# Editing a minibinder against a MORN repeat variant from Dyadobacter

Target: MKRYHLVFIFLLSLAENAFGQSAALFFQSADIGNARTDSSIRDVWPQKFGKYMRIKYTNGDKTKILKDSVWGFRSRKGRLYRMYKGEPYQFVVKDGYIKYYYDTFALTEPTIIPVTEARYSATLDSPIVFSKKKARRK

Starting binder: NERLIREIRRLMRELREYYDAIVRYLRRRGRGGSIEAFDDYYGGYNPRDLDEADLRDIIRKVRRDLARYKRILRALQ

The predicted pose of the binder on its target:
């Protein structure tokens, strides 16, 4: 029985949902597993057009930092993003590669909108490419 | 940069029309609740704070999105 794997996955789910996850900025990919995230950050999101990440604090204060100064971020809802060439890519770590989701309309009508064009990289610090095969091979 | 800003404003008006049309279609089918409002998705910057290279990049990206939304809307109808 996969008891500790199932318990671990369940506990991660509980931790992710406890009192809402804080948003976070990641200045390098190694920061994802680091507890140094500032709990005073309520929300982080990049400008769609422009050079800045928008940051909202729990006390209501707002600030901006350059997109080029961050590796990525965790959104208010706990989703992980890598910033790549000025764009936010939500990602999931797979065995041997990283998978990225690009298109926001893919969540609503995937059977009509050709929106499943995923992207890939070999590591969190390597280029994002269109080919899963290329990303998985050395 | 006034010319580039006027072009961005023109393109953004057209983009909004197509974006809103797609959203209306999806909402009539009960599927639109997770889609961001146009201004939340495309706003949050001042074009007068940007240099010429950034403005040209915005024009390119808006034209790309506009072309994509035209194809999507045509496919939905």
């Amino acid at each position: 029985m996969k008891r500790y794997h199932l318990v671990f996955i369940f506990l991660l789910s509980l931790a992710e949902n406890a009192f809402g996850q804080s948003a976070a900025l990641f200045f390098q990919s190694a920061d994802i597993g680091n507890a140094r995230t500032d709990s005073s950050i309520r929300d982080v999101w990049p400008q769609k057009f422009g050079k800045y990440m928008r940051i909202k604090y729990t006390n209501g204060d707002k600030t901006k930092i350059l997109k080029d100064s961050v590796w990525g971020f965790r959104s208010r809802k706990g989703r992980l993003y890598r910033m790549y060439k000025g764009e936010p890519y939500q990602f999931v770590v797979k065995d041997g590669y990283i998978k990225y989701y690009y298109d926001t309309f893919a969540l609503t009508e995937p059977t009509i909108i050709p929106v499943t064009e995923a992207r890939y990289s070999a590591t969190l610090d390597s280029p994002i490419v269109f080919s899963k095969k290329k990303a998985r091979r050395k | 940069n006034e010319r580039l800003i006027r072009e961005i404003r023109r393109l953004m008006r057209e983009l909004r029309e197509y974006y809103d049309a797609i959203v209306r279609y999806l909402r009539r089918r009960g599927r639109g609740g997770s889609i961001e409002a146009f201004d939340d998705y495309y706003g949050g910057y001042n074009p007068r704070d940007l240099d010429e290279a950034d403005l040209r990049d915005i024009i390119r990206k808006v034209r790309r999105d506009l072309a994509r939304y035209k194809r999507i809307l045509r496919a939905l109808q």

All structures and binding effects described here are computed predictions, not measurements.

## Isoleucine 35 to valine, tyrosine 42 to phenylalanine, isoleucine 58 to valine

Are these three binder edits a downgrade from the starting design? No, a predicted upgrade, and this mutant becomes the parent, the design that further edits build on.

Binder Phe42 still rests against target Lys48 and Phe49, and binder Val58 against Phe49. Binder Val35 grazes target Ala106 and Leu107, where isoleucine had no steady contact. The binder shifts, bringing its Arg68 against target Glu117. No single edit can take the credit.

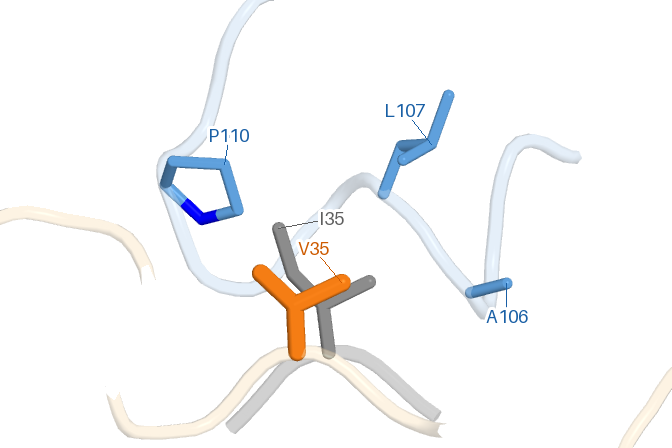
Isoleucine 35 to valine near target Ala106, Leu107 and Pro110, with the old side chain gray, the new one orange and target residues blue. These views use one predicted model apiece and draw its polar contacts as dashes; the text goes by what most predictions agree on, which may be fewer bonds.

## Phenylalanine 42 to valine

What happens if binder Phe42 becomes valine? Predicted binding weakens, so the parent stays.

The ring packs against target Lys48 and Phe49, whereas valine makes only a backbone hydrogen bond to Lys48. Its short side chain probably cannot cover the same surface.

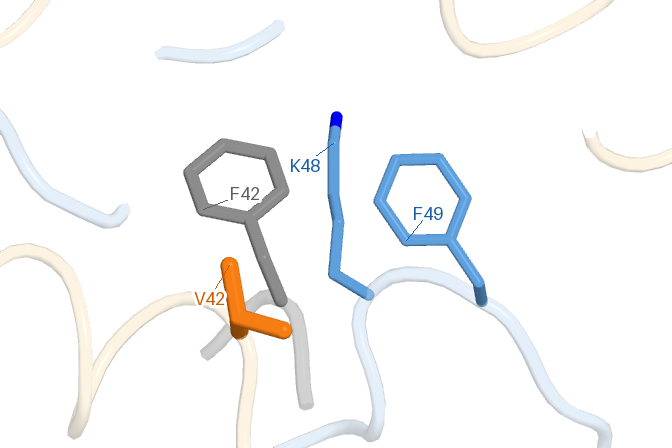
Phenylalanine 42 to valine, with target Lys48 and Phe49.

## Tyrosine 41 to aspartate

What does changing binder Tyr41 to aspartate do to the interaction? It is predicted to loosen it, and the edit is dropped.

Tyrosine lies against target Pro46, Lys48, Phe105 and Ala106, and hydrogen-bonds to Asp103 and the Lys48 backbone. The mutant has no reliable placement on the target. A small, charged group seems a poor substitute for a ring on this largely nonpolar surface.

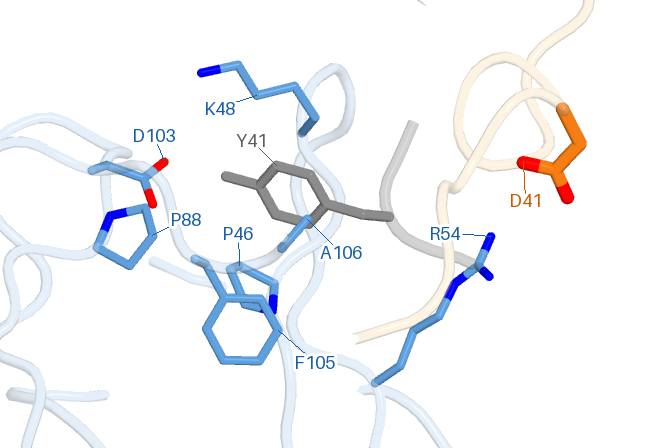
Tyrosine 41 to aspartate, overlaid on the parent's pose, with target Pro46, Lys48, Phe105 and Ala106.

## Arginine 31 to leucine

Is the mutant with leucine for binder Arg31 a step down? No, it is a predicted step up and becomes the parent.

Arginine makes no lasting contact from this loop, while leucine packs against target Glu109 and Ile112, plausibly burying nonpolar surface. Binder Gly33 also gains a backbone hydrogen bond to target Lys77, and binder Ile72 meets target Ile113.

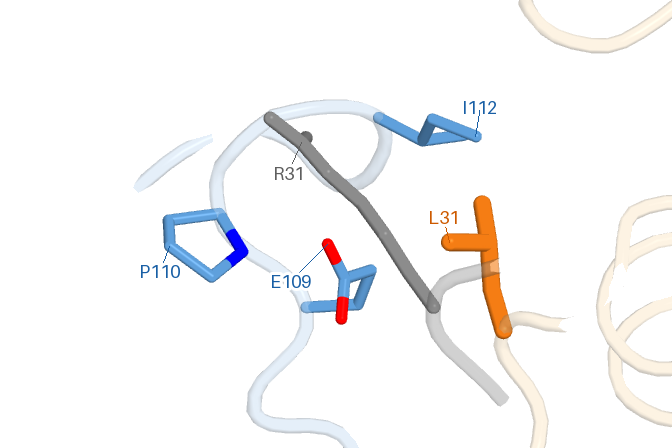
Arginine 31 to leucine, with target Glu109, Pro110 and Ile112.

## Tyrosine 41 to serine

How does binding respond to serine in place of binder Tyr41? It is predicted to be far weaker, and the parent stands.

Here the ring also reaches target Pro88, and without it there is again no dependable pose. Serine is uncharged and retains a hydroxyl, so the common problem with aspartate is probably the missing ring.

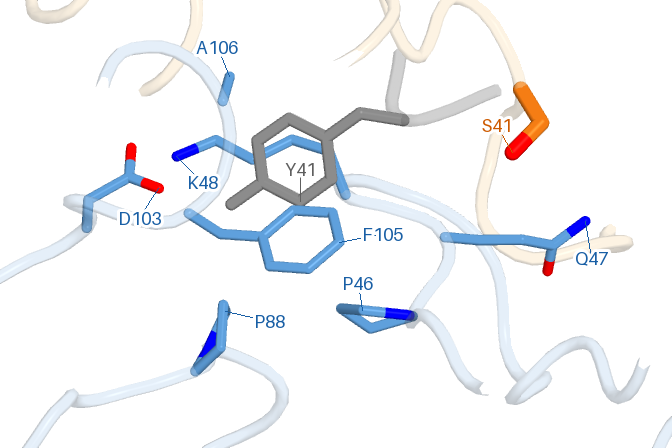
Tyrosine 41 to serine, overlaid on the parent's pose, with target Pro46, Lys48, Pro88, Phe105 and Ala106.

## Aspartate 65 to glutamine

What does turning binder Asp65 into glutamine do to the interaction? The modelled interaction loosens, so aspartate stays.

From the third helix, aspartate forms a salt bridge with target Lys48. Neutral glutamine only brushes Lys48 and target Asp103. The binder moves, and its Tyr19, Leu31 and Gly33 lose contacts, suggesting that the charge pair helps position it.

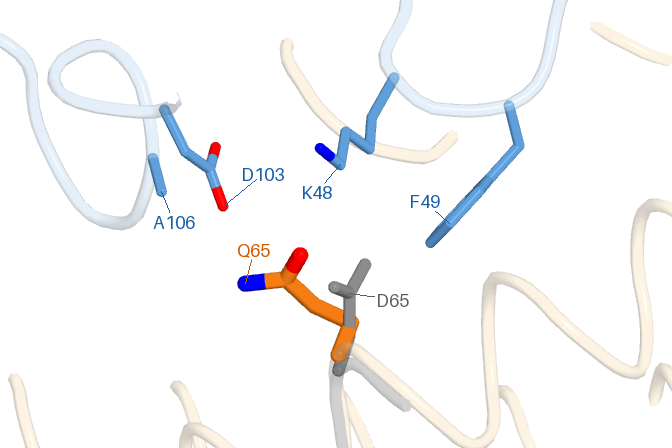
Aspartate 65 to glutamine, with target Lys48, Phe49, Asp103 and Ala106.

## Serine 34 to tyrosine, glutamate 36 to aspartate, leucine 76 to asparagine

Should these three binder edits count as a downgrade? Yes, a large predicted one, and none is kept.

Tyrosine loses binder Ser34's hydrogen bonds to target Thr108 and Glu109. The shorter Asp36 keeps a salt bridge to target Lys77, but gives up the one to Arg76 and the packing on Phe105 and Ala106. Polar Asn76 hardly reaches target Ile112, where leucine packed. Any of these losses could contribute.

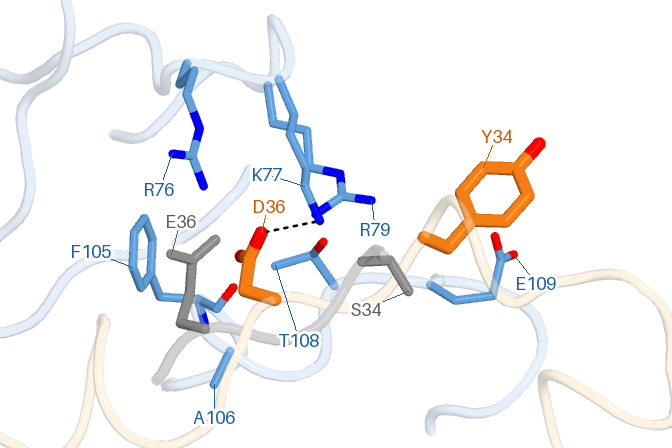
Serine 34 to tyrosine and glutamate 36 to aspartate, with target Arg76, Lys77, Thr108 and Glu109.

## Serine 34 to glutamate

What if binder Ser34 alone becomes glutamate? Predicted binding falls sharply, and serine is retained.

The hydrogen bonds to target Thr108 and Glu109 give way to a glancing contact with Lys77. The pose shifts, and neighboring binder residues Leu31, Gly33 and Val35 lose contacts. As with tyrosine, a larger side chain may not fit this loop, and glutamate could also be repelled by Glu109.

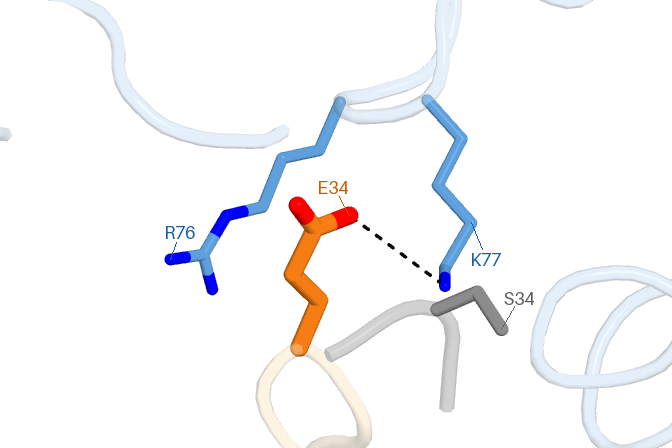
Serine 34 to glutamate, with target Arg76 and Lys77.

## Glutamate 36 to leucine, glycine 44 to methionine, isoleucine 72 to leucine

What do these binder edits together do to the interaction? They greatly loosen it in the prediction and are discarded.

Leu36 packs on target Trp45 and Phe105 but cannot form glutamate's salt bridges to Arg76 and Lys77. Met44 loses glycine's backbone hydrogen bonds to target Gln47 and Arg54, perhaps because the loop needs glycine's flexibility. Leu72 only skims target Leu107 and Ile113, having given up firmer packing on Ile113. The blame cannot be divided.

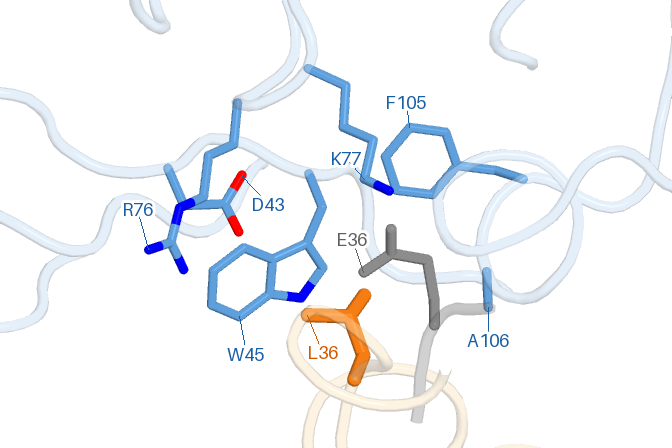
Glutamate 36 to leucine, with target Trp45, Arg76, Lys77 and Phe105.

## Tyrosine 45 to glutamate, tyrosine 69 to serine

Does this pair of binder edits fall below the parent? Yes, far below in predicted binding, so neither is carried forward.

Tyr45 rests on target Phe49, and Tyr69 on target Leu107. With both replaced, no convincing pose emerges. Losing nonpolar cover is a likely cause, though either edit might dominate.

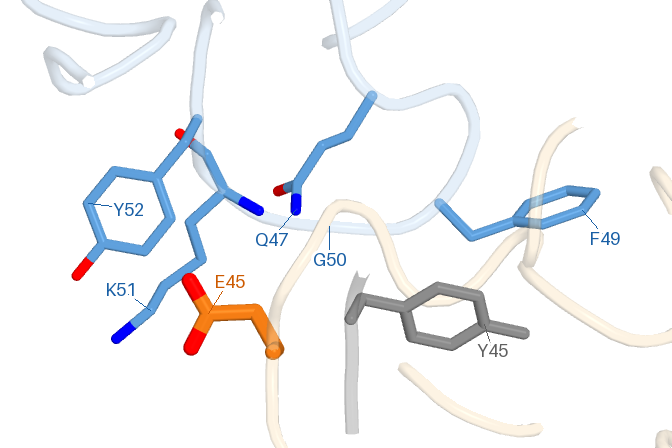
Tyrosine 45 to glutamate, overlaid on the parent's pose, with target Gln47, Phe49 and Tyr52.

## Aspartate 40 to arginine

What happens to binding with arginine for binder Asp40? It is predicted to improve, giving a new parent.

Aspartate offers a backbone hydrogen bond to target Trp45. Arginine packs against that ring and forms a salt bridge with target Asp43, apparently outweighing the like charge of target Arg76 nearby. The pose also shifts: binder Tyr41 and Ile72 gain contacts, while binder Met12, Leu26 and Leu31 lose some.

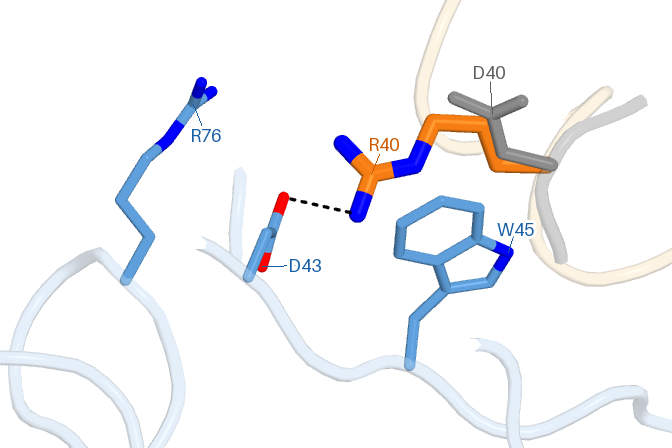
Aspartate 40 to arginine, with target Asp43, Trp45 and Arg76.

## Alanine 37 to leucine, arginine 71 to histidine

What effect do these two binder edits have on the interaction? Nothing notable is predicted, and the parent is unchanged.

Leu37 adds target Phe105 to alanine's contact with Ala106, while His71 loses arginine's salt bridge to target Glu117. The effects may cancel, or both may be small.

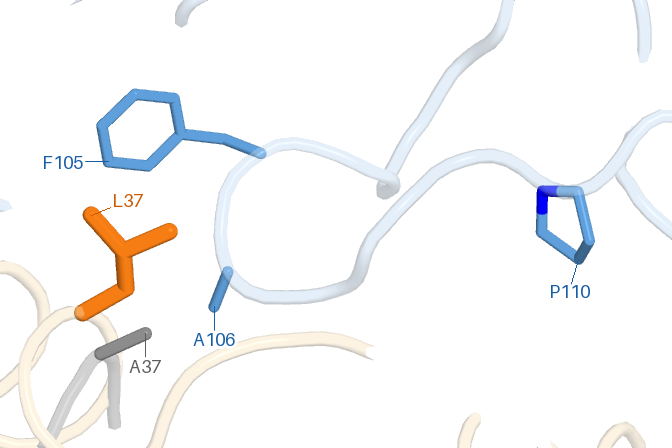
Alanine 37 to leucine, with target Phe105, Ala106 and Pro110.

## Methionine 12 to leucine

Is leucine in place of binder Met12 a downgrade? Yes, by prediction, so methionine stays.

Both side chains only graze target Phe49 from the first helix. Binder Leu31 loses its packing on target Ile112, but the contacts at position 12 do not explain the result.

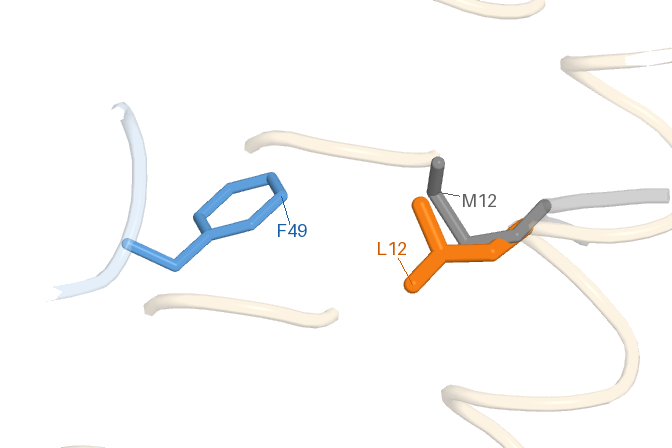
Methionine 12 to leucine, with target Phe49.

## Glycine 33 to serine

What happens if binder Gly33 becomes serine? Predicted binding is roughly unchanged, and the edit is not adopted.

Glycine has no steady contact in this parent, and serine just brushes target Leu107 and Thr108. There seems to be room for it, but little to gain.

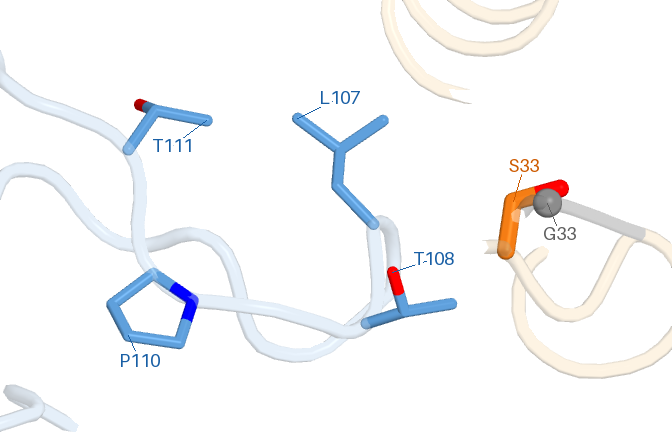
Glycine 33 to serine, with target Leu107, Thr108, Pro110 and Thr111.

## Leucine 26 to phenylalanine, phenylalanine 42 to tyrosine

What does this pair of binder edits do to the interaction? It tightens the modelled interaction, and the mutant takes over as parent.

Phe26 reaches target Thr111 and Val115, where leucine had no steady contact. The restored Tyr42 packs on target Lys48 and Phe49, as phenylalanine did. Binder Glu36 also gains a salt bridge to target Arg76, and binder Tyr41 a hydrogen bond to target Glu87. The new ring at 26 is a plausible contributor, but neither edit is tested alone.

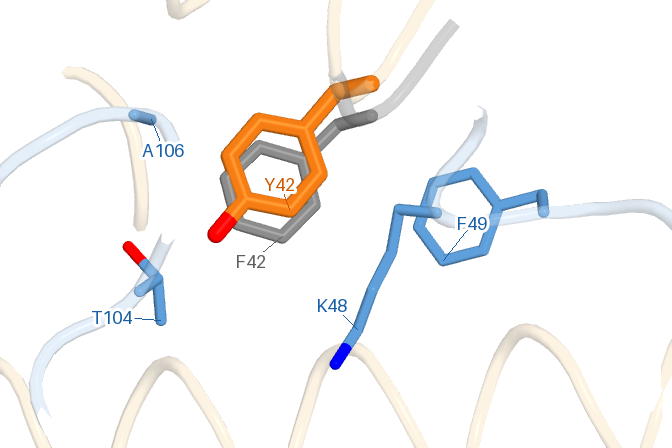
Phenylalanine 42 to tyrosine, with target Lys48, Phe49, Thr104 and Ala106.

## Tyrosine 42 to asparagine

Should asparagine for binder Tyr42 be considered a downgrade? Yes, a steep predicted one, and tyrosine remains.

Asparagine hydrogen-bonds to target Lys48 but gives up the packing on Lys48 and Phe49. Binder Tyr19 also loses its hydrogen bond to target Ala106. Together with the valine result, this suggests the site needs a broad ring.

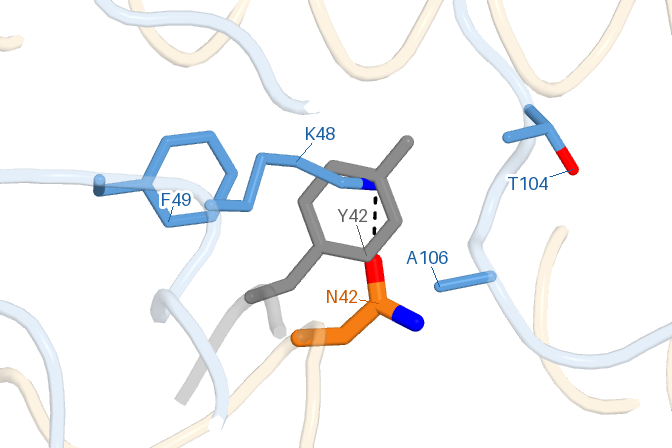
Tyrosine 42 to asparagine, with target Lys48, Phe49, Thr104 and Ala106.

## Aspartate 54 to glutamate

What happens to binding if binder Asp54 becomes glutamate? Very little is predicted to change, so the parent is kept.

Neither residue holds a contact with the target, and the charge is the same. A few contacts appear elsewhere without a net benefit.

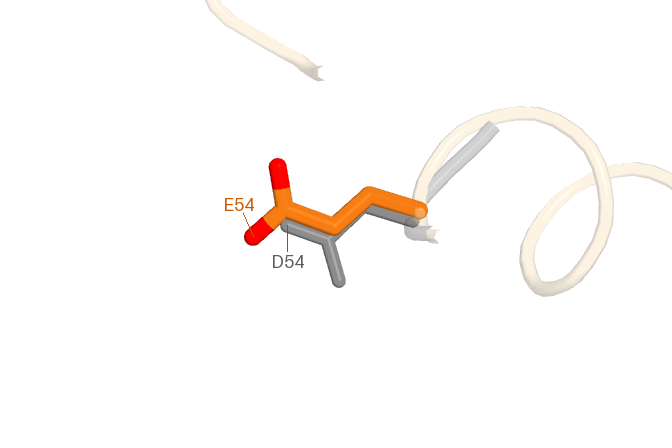
Aspartate 54 to glutamate, with no target residue close enough to be drawn.

## What this target wants from a binder

The best design is the mutant that introduces Phe26 and restores Tyr42. It also carries Leu31, Val35, Arg40 and Val58, and is predicted to bind far better than the start, with a confidently modelled interface.

Final binder: NERLIREIRRLMRELREYYDAIVRYFRRRGLGGSVEAFDRYYGGYNPRDLDEADLRDVIRKVRRDLARYKRILRALQ

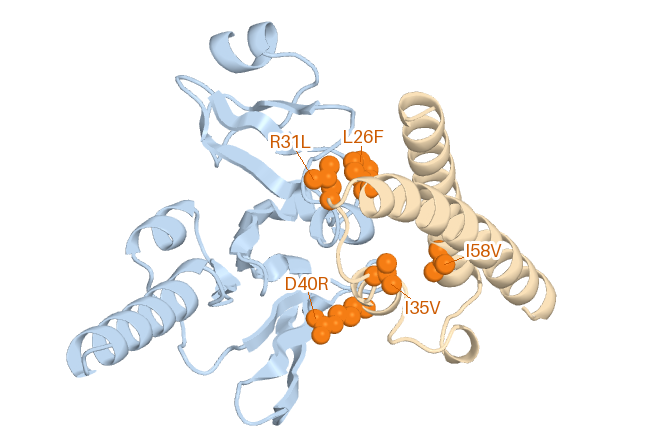
The final complex, with the target pale blue, the binder pale orange and side chains that differ from the start as orange spheres.

The predictions favor two aromatic anchors on the binder's second helix. Tyr41 spans target Pro46, Lys48, Pro88, Phe105 and Ala106, while tyrosine or phenylalanine at 42 covers Lys48 and Phe49. Binder Tyr45, Val58 and Val62 also surround Phe49. Along target Thr111 to Val115, nonpolar binder residues are favored: Leu31 and, less certainly, Phe26.

They also favor matched charges, with binder Arg40 facing target Asp43 and binder Asp65 facing target Lys48. Binder Glu36 against target Arg76 fits this pattern, although it is only changed alongside other edits.

The predictions argue against small replacements for the rings at binder positions 41 and 42, larger residues at Ser34, neutralizing Asp65, leucine at 12, and removing Tyr45 and Tyr69 together.